# Nanobody variants against an alphaproteobacterial thymidylate kinase

The starting design was a 125-residue nanobody (VHH) that sat with its CDR3 along a strand of thymidylate kinase from Alphaproteobacteria.

Target sequence: MSGILITFEGGEGSGKTTQIQSLVKWLESEFSNTELVVTREPGGTEGAELIRDLLVRGASDRWQPITEALLMSASRHEHIKNVIEPALAQNKIVISDRFFDSTTIYQGIVGGVDAQAVATLTKLACGNVIPDLTFLMDMDAKVGLARAGNRDDDETRFEEKGLSFHQKVRDAFLKLAHMNENRFVIVDATKTTSEIADIIRNKVATLVAMKDAG

Starting design: EVQLVESGGGVVQPGRSLRLSCAASGFTLREYYMHWVRQAPGKGLEWIGNIQDEGDTDYNPSLKSLVTISRDDSTNTLYLQMNSLRAEDTAIYYCAKQAYAIVVKGNPIEYLDRWGKGTLVTVSS

Predicted starting complex, target first:
């Protein structure tokens, strides 16, 4: 079986972490001979976590949009070269909490960085690495912010940008997903944890079966 | 520098409760899965449980009814509440940080890249 990259995307408070855990537990039981790597962006390496710290802390207007895109892309390149590429080369399943679609949405469409600049940064950071499957955890922005706002720390920079921003993020993700239906699965994140997990498991089982047959 | 310092250990009578603390520095503990692990005298390491970045917890089934893991993000501190302590709960208790990217394995202890020095709990009449 060749290496598989699965990514989870969505606004704040959409339940990505919960569903990643559920998927990992299920994969361990159903595909015990395949190694799994669980990771996240920004971050995933020692150096990339330092860059994450710069991105997630401080005031909501700390960085110019292009600076954010550059920092995200630098973190992503380290993550690709040191974690994702090696794992895929060893035929592992990699599950990442966020990937380059987050930059397309947050820094690009919503953040105002030119689309060609974002595309160039993504190509530099990722090369030919593209997710095999991307789950968009879709949720009303007000509900998602309420869930996320229960966290009390200084890493809330993106959460503090207000409801209007987060609604734009949701709309942009939905548009991106509809433009990339072969890769994206839109998941109604207001369903129960069990219902969402079943949807995700069915899609991943199909993907793994295709990779084994192929 | 990443540091984890456990405290709150000591001698406690059977049937009583005890809360252990773990002060974290050099990282934001809510961004990581944080774990408690113990080692009884002459025994191997036993995973107790974790608290996850969104606040959910997962526990060793044999200990689930006896322990609660929580955290205080404002003080960057992890807690282990232990109730109805028994003599077999005598152990060194460690807090530990999960690595930022993991190869999934059957034993959660294999994910832990930073450990505290431990705090001794003795359950004795």
């Amino acid at each position: 079986m060749s290496g598989i990259l699965i990514t989870f995307e969505g606004g704040e408070g959409s339940g990505k972490t919960t569903q990643i855990q559920s998927l990992v537990k299920w994969l361990e039981s159903e595909f015990s001979n395949t190694e799994l790597v669980v990771t996240r962006e920004p971050g995933g390496t020692e150096g990339a976590e330092l860059i994450r710290d710069l991105l997630v802390r401080g005031a909501s207007d700390r960085w110019q949009p292009i600076t954010e895109a550059l920092l995200m892309s630098a973190s992503r390149h380290e993550h690709i070269k040191n974690v994702i590429e090696p794992a895929l080369a060893q035929n592992k399943i990699v599950i990442s909490d966020r990937f380059f679609d987050s930059t397309t949405i947050y820094q690009g469409i919503v953040g105002g960085v030119d689309a060609q600049a974002v595309a160039t940064l993504t190509k530099l950071a990722c090369g030919n690495v593209i997710p095999d499957l991307t789950f968009l955890m879709d949720m009303d922005a007000k509900v998602g912010l309420a869930r996320a706002g229960n966290r009390d720390d200084d890493e809330t920079r993106f959460e503090e940008k207000g409801l209007s921003f987060h609604q734009k993020v949701r709309d942009a993700f939905l548009k991106l997903a509809h433009m990339n239906e072969n890769r994206f699965v839109i998941v109604d994140a207001t369903k129960t944890t069990s219902e969402i997990a079943d949807i995700i498991r069915n899609k991943v089982a199909t993907l793994v079966a295709m990779k084994d047959a192929g | 520098e990443v540091q984890l310092v456990e405290s709150g250990g000591g001698v406690v009578q059977p049937g009583r409760s005890l809360r252990l603390s773990c002060a974290a520095s050099g990282f934001t503990l809510r961004e990581y899965y944080m774990h408690w692990v113990r080692q009884a005298p002459g025994k191997g390491l036993e995973w107790i449980g974790n608290i996850q970045d969104e606040g959910d917890t997962d526990y060793n089934p044999s200990l689930k009814s006896l322990v609660t893991i929580s955290r205080d993000d404002s003080t960057n501190t992890l807690y282990l509440q232990m109730n109805s302590l028994r003599a077999e709960d005598t152990a060194i208790y460690y807090c530990a940080k999960q690595a930022y990217a993991i190869v999934v394995k059957g034993n959660p202890i294999e994910y832990l890249d930073r450990w505290g020095k431990g705090t001794l709990v003795t359950v004795s009449s």

Numbering runs sequentially along each chain and follows no antibody scheme. All complexes were modelled, and every binding outcome is a prediction drawn from them rather than a measurement.

In CDR3, Ile102 and Val104 formed backbone hydrogen bonds with target Val38 and Leu36, while Tyr100 lay against target Gly44, Thr45 and Glu49. In CDR1, Glu31 made a salt bridge with target Arg52, and Tyr32 hydrogen-bonded to target Glu49. Binder Tyr33, together with Gln52 and Glu54 of CDR2, met the target helix carrying Thr17 and Gln21.

## Trial 1: A101Q

A101Q ranked about level with the start, which remained the running best. In CDR3, Ala101 had rested against target Thr39, whereas the longer glutamine lay against target Glu49. The binder also took a different pose, with no evident advantage.

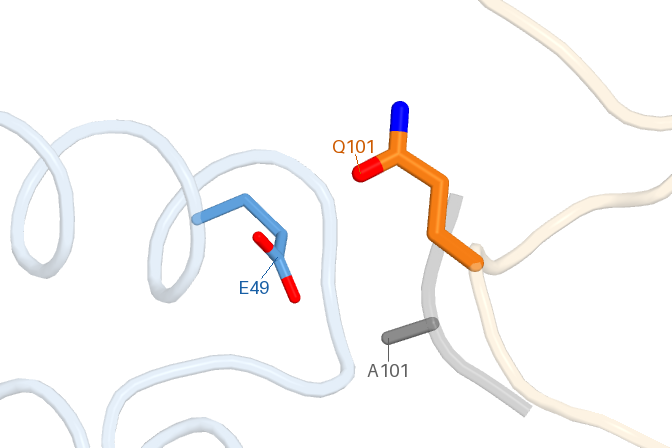
A101Q near target Glu49, with the old binder laid onto the new pose, the old side chain in gray, the new one in orange and the target residue in blue. Here and below, any dashes link polar atoms that lie close in one sampled model; only those that persist from model to model count as bonds in the text.

## Trial 2: E54T/V104F

The E54T/V104F variant was predicted to bind far worse and was dropped. Binder Glu54 had hydrogen-bonded to target Thr17, and Val104 had nestled among target Val24, Glu28 and Leu36. The variant could not be placed reliably. Phenylalanine may have been too bulky for the valine's site, but shortening residue 54 could also have contributed.

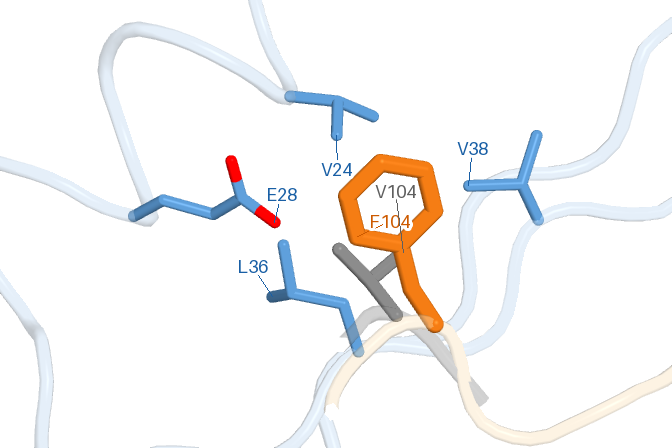
V104F beside target Val24, Glu28, Leu36 and Val38.

## Trial 3: Y100F/K105G

With Y100F/K105G in CDR3, the design ranked far worse, so the start stayed in place. Phenylalanine removed the hydroxyl from a binder ring near target Glu49, and glycine replaced a lysine that only grazed target Glu28 and Glu35. No dependable pose emerged, and the old contacts did not explain so large a loss. Glycine may have made the loop too flexible.

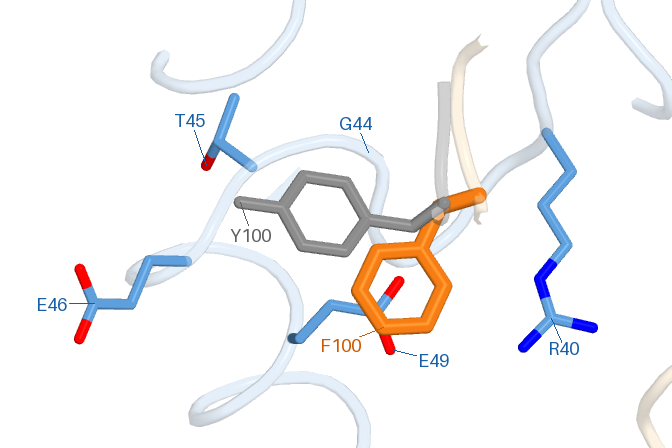
Y100F with target Arg40, Gly44, Thr45, Glu46 and Glu49.

## Trial 4: D56S/Y111K

D56S/Y111K made the nanobody far less likely to bind, by the model, and was not kept. Asp56 in CDR2 had only brushed target Thr18, as Tyr111 in CDR3 had target Glu28. Such marginal contacts did not account for the variant's uncertain placement, though either residue might have supported the shape of its own loop.

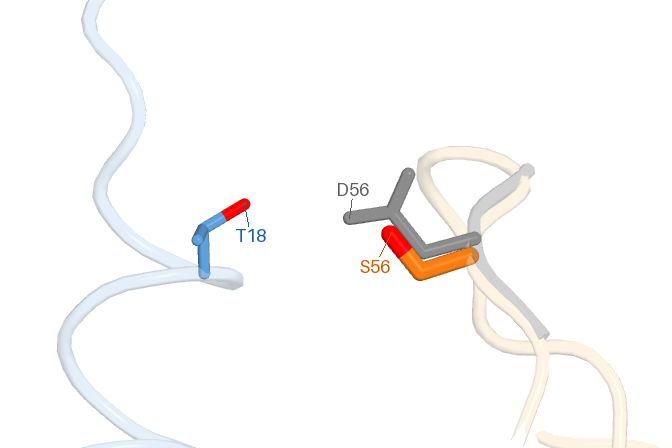
D56S next to target Thr18.

## Trial 5: Y33F/E54H

Y33F/E54H was predicted to bind better and became the running best. Binder Phe33 gave up the tyrosine's hydrogen bond to target Gln21 but still lay against that residue and Thr17. Binder His54 stayed in contact with target Thr17 and hydrogen-bonded to Thr18, where the glutamate had bonded to Thr17. The hydroxyl at position 33 thus appeared dispensable in this pairing, although the gain could not be assigned to either mutation.

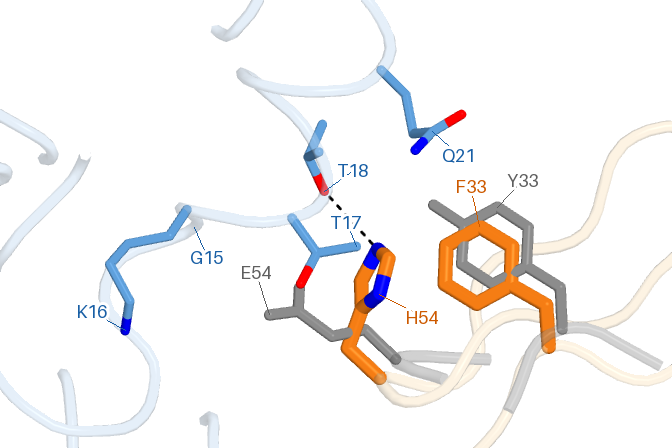
E54H and Y33F with target Gly15, Lys16, Thr17, Thr18 and Gln21.

## Trial 6: R30D/Y32L

The modelled interaction got much weaker with R30D/Y32L, and both CDR1 mutations were discarded. In the running best, Arg30 had been at the very edge of contact with target Asp153, and Tyr32 had hydrogen-bonded to target Glu49. Leucine could not make that bond, and the new aspartate may have been repelled by the acidic target loop around Asp153. Without a trustworthy pose, both explanations remained conjecture.

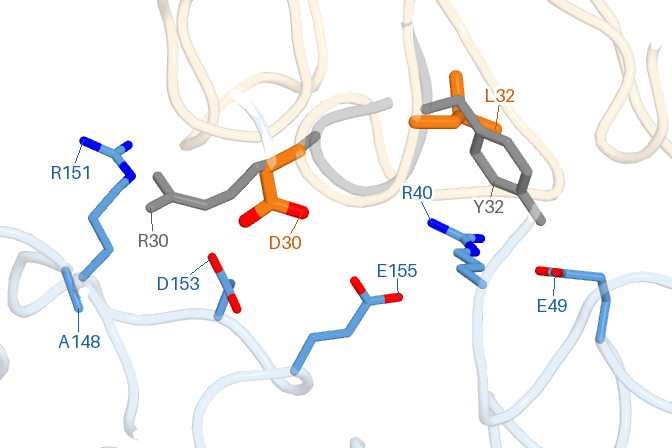
R30D and Y32L laid onto the earlier design's pose, near target Arg40, Glu49, Arg151 and Asp153.

## Trial 7: Y100F/V103I

Y100F/V103I ranked better and was carried forward alongside Y33F/E54H. Binder Tyr100 had contacted target Gly44, Thr45 and Glu49 and hydrogen-bonded to the backbone of Glu46. Phe100 instead settled against target Arg40, Gly43, Glu49 and Arg52. Binder Ile103, like the valine before it, only skimmed the target.

Elsewhere, binder Gln52 regained its hydrogen bond to target Gln21. Binder Asp53 and His54 lost theirs to target Thr17 and Thr18, and Ala101 came away from target Thr39. The contacts changed more at position 100 than at 103, but neither mutation was isolated. Since Y100F was tolerated here, the loss in trial 3 probably involved K105G or the different background.

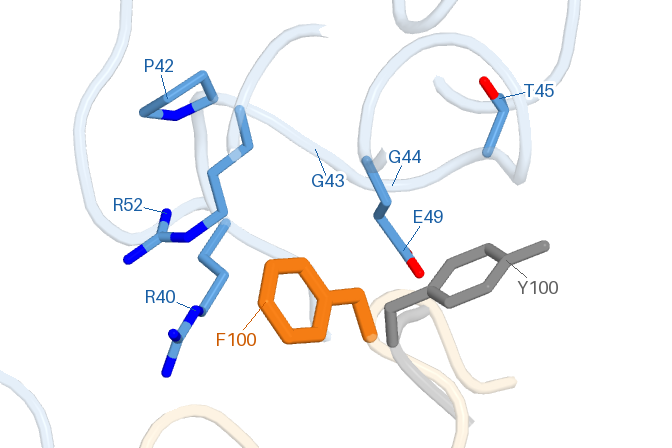
Y100F among target Arg40, Gly43, Gly44, Thr45, Glu49 and Arg52.

## Trial 8: D56G/I102Q

Predicted binding fell sharply with D56G/I102Q, leaving the running best unchanged. Binder Asp56 had scarcely reached target Thr18, but Ile102 had both leaned on target Val38 and paired with its backbone. The model found no convincing arrangement for the variant. A polar glutamine plausibly suited that valine poorly, and glycine may also have loosened CDR2.

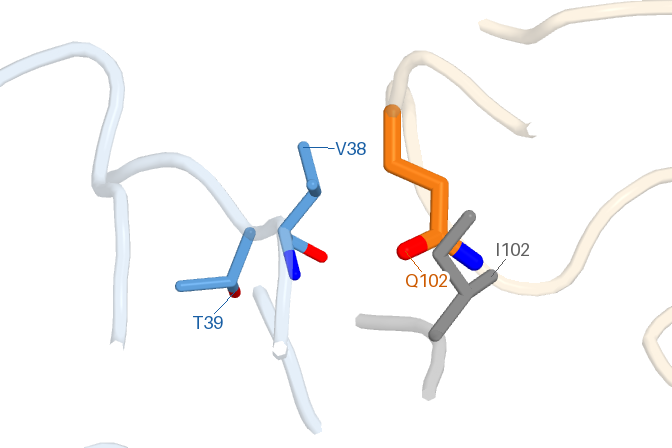
I102Q laid onto the earlier design's pose, beside target Val38 and Thr39.

## Trial 9: T28P/F100E

T28P/F100E ranked far worse and was set aside. Thr28 in CDR1 had hydrogen-bonded to target Arg57 and Glu155, and proline offered neither a hydroxyl nor a backbone NH. At binder position 100, glutamate put a negative charge where the ring had touched target Glu49. Lost hydrogen bonds and charge repulsion were both reasonable causes, but the pose was too uncertain to show either.

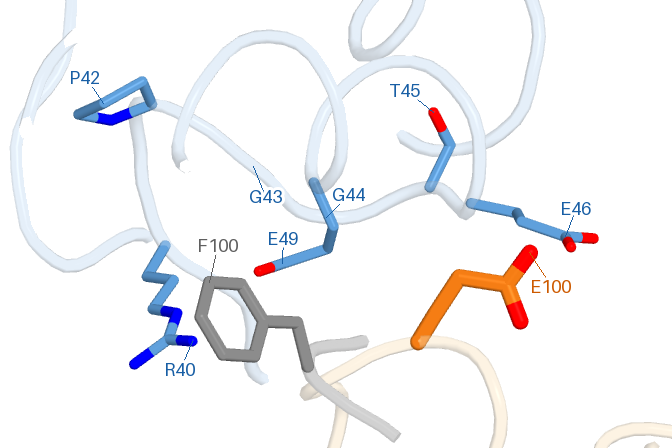
F100E with target Arg40, Gly43, Glu46 and Glu49.

## Trial 10: D53T/H54F

By the model, D53T/H54F was far less likely to bind, and the running best stood. In CDR2, Asp53 had formed a salt bridge with target Arg40, and His54 had rested on target Thr17. Threonine removed the charge needed for that bridge, while phenylalanine brought a nonpolar ring to a polar patch. Either might explain why no reliable complex emerged.

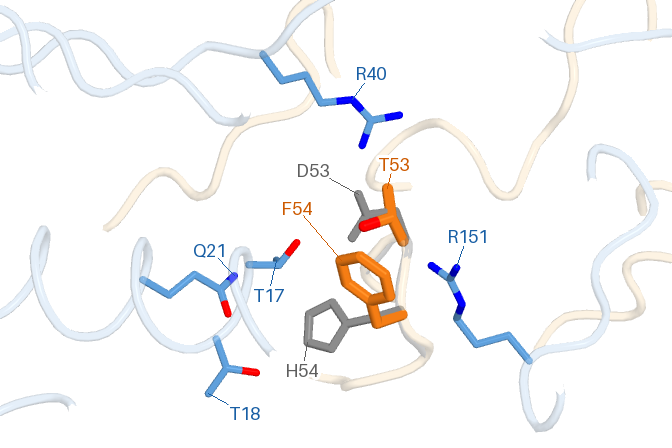
H54F and D53T laid onto the earlier design's pose, with target Thr17, Thr18, Gln21 and Arg40.

## Trial 11: Y32K/D53S

Y32K/D53S greatly weakened the modelled interaction and was not retained. Binder Tyr32 had hydrogen-bonded to target Glu49, and binder Asp53 had paired with target Arg40. Lysine could in principle have engaged Glu49, but there was no credible pose to support that. As in trial 10, removing the charge at position 53 was a possible cause, confounded by the accompanying mutation.

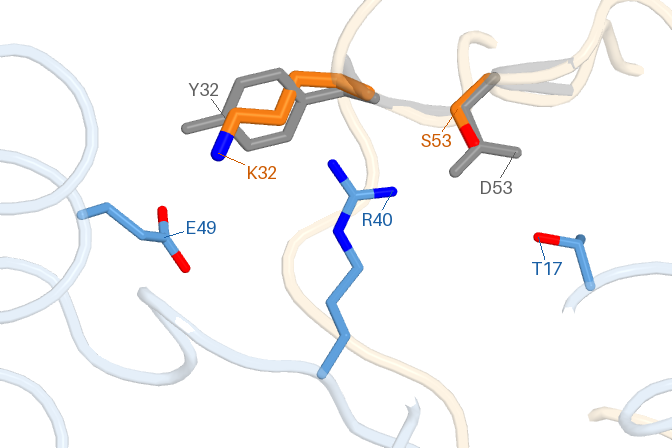
D53S and Y32K laid onto the earlier design's pose, near target Thr17, Arg40 and Glu49.

## Trial 12: F100L

The single mutation F100L was predicted to bind better and joined the running best. Binder Leu100 kept the contact with target Glu49 but gave up the ring's packing against Arg40, Gly43 and Arg52. Meanwhile, binder Tyr32 came to rest against target Glu49, and binder Asp53 against target Arg40. Binder Thr28 gained a hydrogen bond to the target's own Asp53. The smaller hydrophobic side chain may have helped by letting the other loops seat more closely.

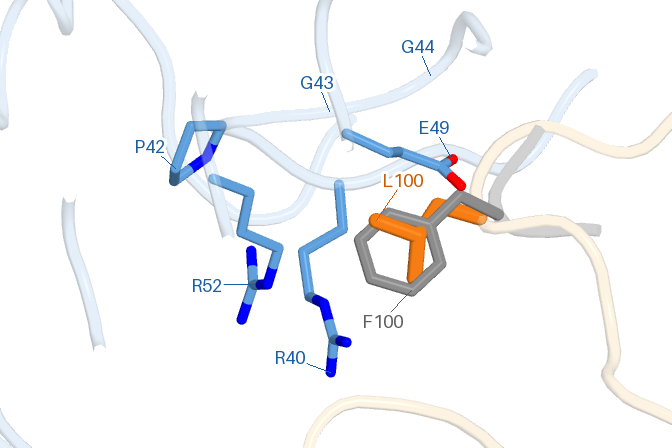
F100L among target Arg40, Gly43, Glu49 and Arg52.

## Trial 13: H54D

H54D alone ranked far worse, so histidine was kept. Binder His54 had lain against target Thr17, and with aspartate the nanobody had no well-defined placement. Charge alone seemed an incomplete explanation, because glutamate had hydrogen-bonded from this position in the start. The shorter aspartate may have held its carboxylate at the interface without reaching a partner.

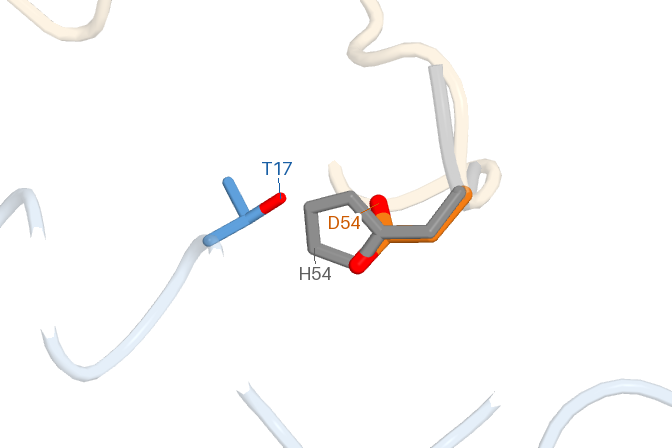
H54D laid onto the earlier design's pose, next to target Thr17.

## Trial 14: D53T/A101G

The D53T/A101G pair was predicted to bind much worse and went no further. Binder Asp53 had made both a salt bridge and close contact with target Arg40, while Ala101 had fitted against target Gly44 and Val83. The variant, which could not be positioned with confidence, lacked both the charge and the methyl group. This added to the circumstantial case for binder Asp53, though a more flexible CDR3 was also a possible cause.

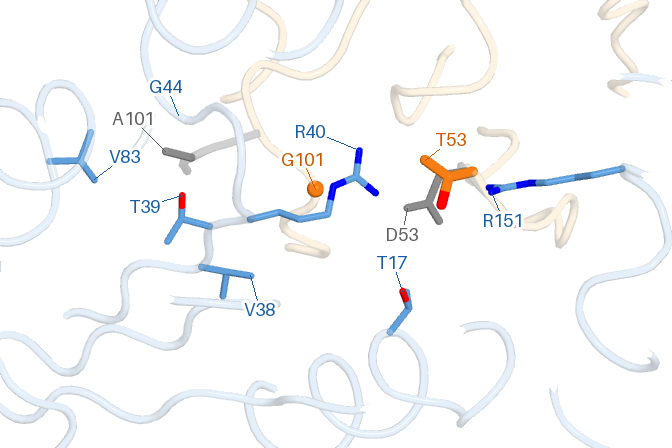
A101G and D53T laid onto the earlier design's pose, with target Thr39, Arg40, Gly44 and Val83.

## Trial 15: I102Y/V104L

With I102Y/V104L, the modelled interaction became far weaker, and neither mutation was adopted. Binder Ile102 and Val104 had paired with the target strand at Val38 and Leu36. Both replacements were larger and lacked the beta-branching that favors an extended backbone. Crowding or poorer strand pairing could therefore explain the absence of a settled pose.

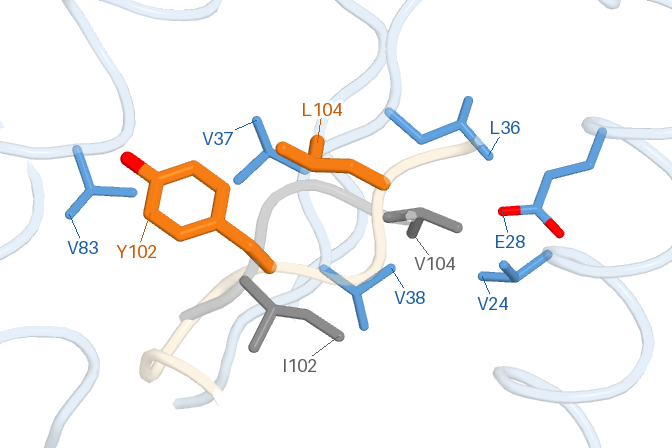
V104L and I102Y beside target Val24, Glu28, Leu36, Val38 and Val83.

## Trial 16: T28R/A101L

T28R/A101L left the design far less likely to bind, by the model, and was dropped. Binder Thr28 had hydrogen-bonded to target Asp53, and binder Ala101 had sat against target Gly44 and Val83. The new contacts could not be determined. Leucine may have overfilled the alanine's site, consistent with the changed pose for glutamine in trial 1, but the long arginine could equally have disturbed CDR1.

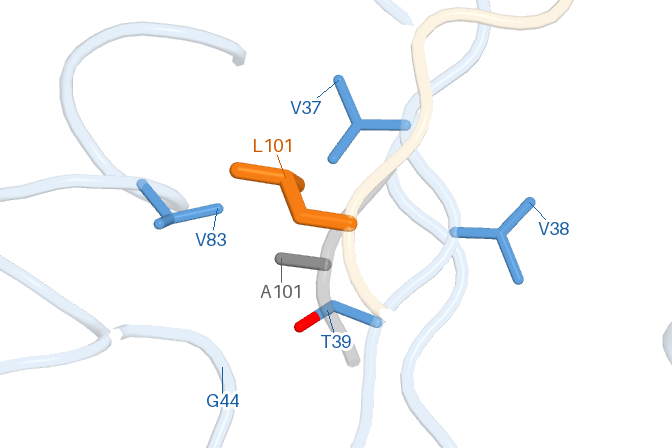
A101L with target Val38, Thr39, Gly44 and Val83.

## Trial 17: V104T

On its own, V104T was predicted to bind far worse, and valine stayed. Binder Val104 had been tucked against target Val24, Glu28 and Leu36. Threonine has nearly the same shape, with a hydroxyl in place of a methyl, yet it yielded no reliable pose. The likeliest inference was that this largely nonpolar site penalized burying a polar group.

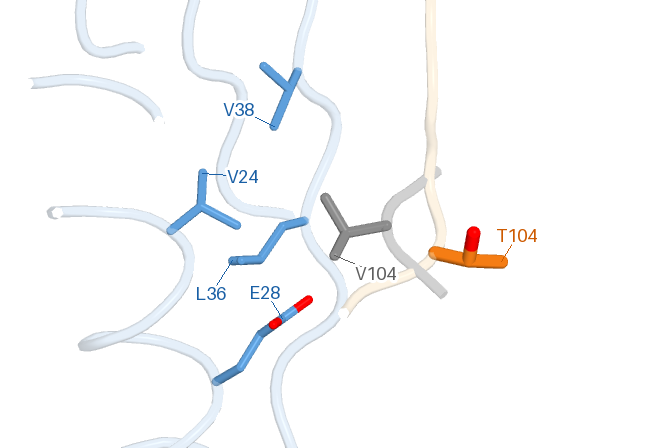
V104T near target Val24, Glu28, Leu36 and Val38.

## Trial 18: I102V

I102V left the ranking essentially unchanged, and the running best kept isoleucine. Binder Val102 preserved the backbone hydrogen bond with target Val38 but lost the side-chain packing against it. This suggested that strand pairing mattered more here than isoleucine's extra carbon.

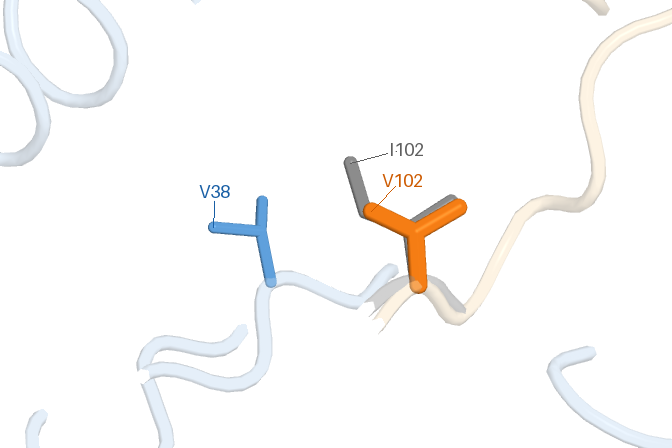
I102V beside target Val38.

## The final design: Y33F/E54H/Y100L/V103I

The best design overall was that of trial 12, which also carried mutations from trials 5 and 7. It ranked far better than the start, and its interface was predicted with moderate confidence.

Final design: EVQLVESGGGVVQPGRSLRLSCAASGFTLREYFMHWVRQAPGKGLEWIGNIQDHGDTDYNPSLKSLVTISRDDSTNTLYLQMNSLRAEDTAIYYCAKQALAIIVKGNPIEYLDRWGKGTLVTVSS

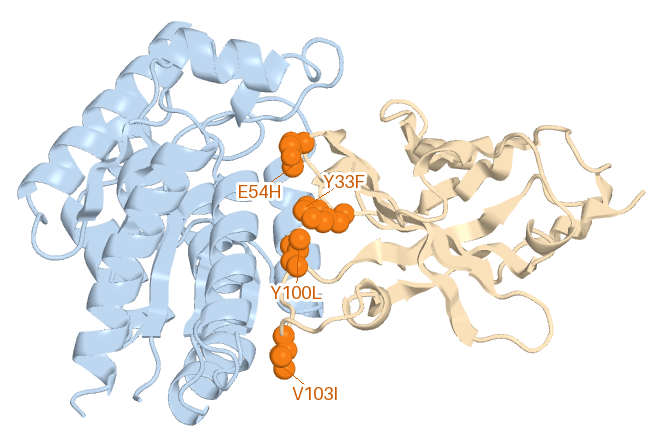
The whole final complex, with the target in pale blue, the binder in pale orange and the side chains of Y33F/E54H/Y100L/V103I as orange spheres.

## What this target wants from a binder

The predictions favored a CDR3 paired with the target strand at Leu36 and Val38 through beta-branched, nonpolar residues: isoleucine or valine at binder position 102, and valine at 104. Nearby, they preferred leucine to phenylalanine at position 100, against target Glu49, and no variant improved on alanine at 101. Binder Ile103 made little contact, and its own contribution was unresolved.

At target Thr17, the favored binder combination was Phe33 with His54. The best model also joined binder Glu31 to target Arg52 and binder Asp53 to target Arg40 by salt bridges, with binder Tyr32 on target Glu49 and binder Thr28 bonded to target Asp53. Support for keeping binder positions 28, 32 and 53 came only from paired mutations, and Glu31 was never varied. Further salt bridges linked binder Arg30, Lys97 and Arg114 to target Asp154, Glu49 and Glu46, respectively, but none was tested alone.

The predictions argued most clearly against threonine at binder position 104 and aspartate at 54, each of which caused a large loss by itself. Less directly, they disfavored bulkier residues at 104, glutamine or tyrosine at 102, a negative charge at 100, removal of the charge at 53, and new glycines in the binding loops.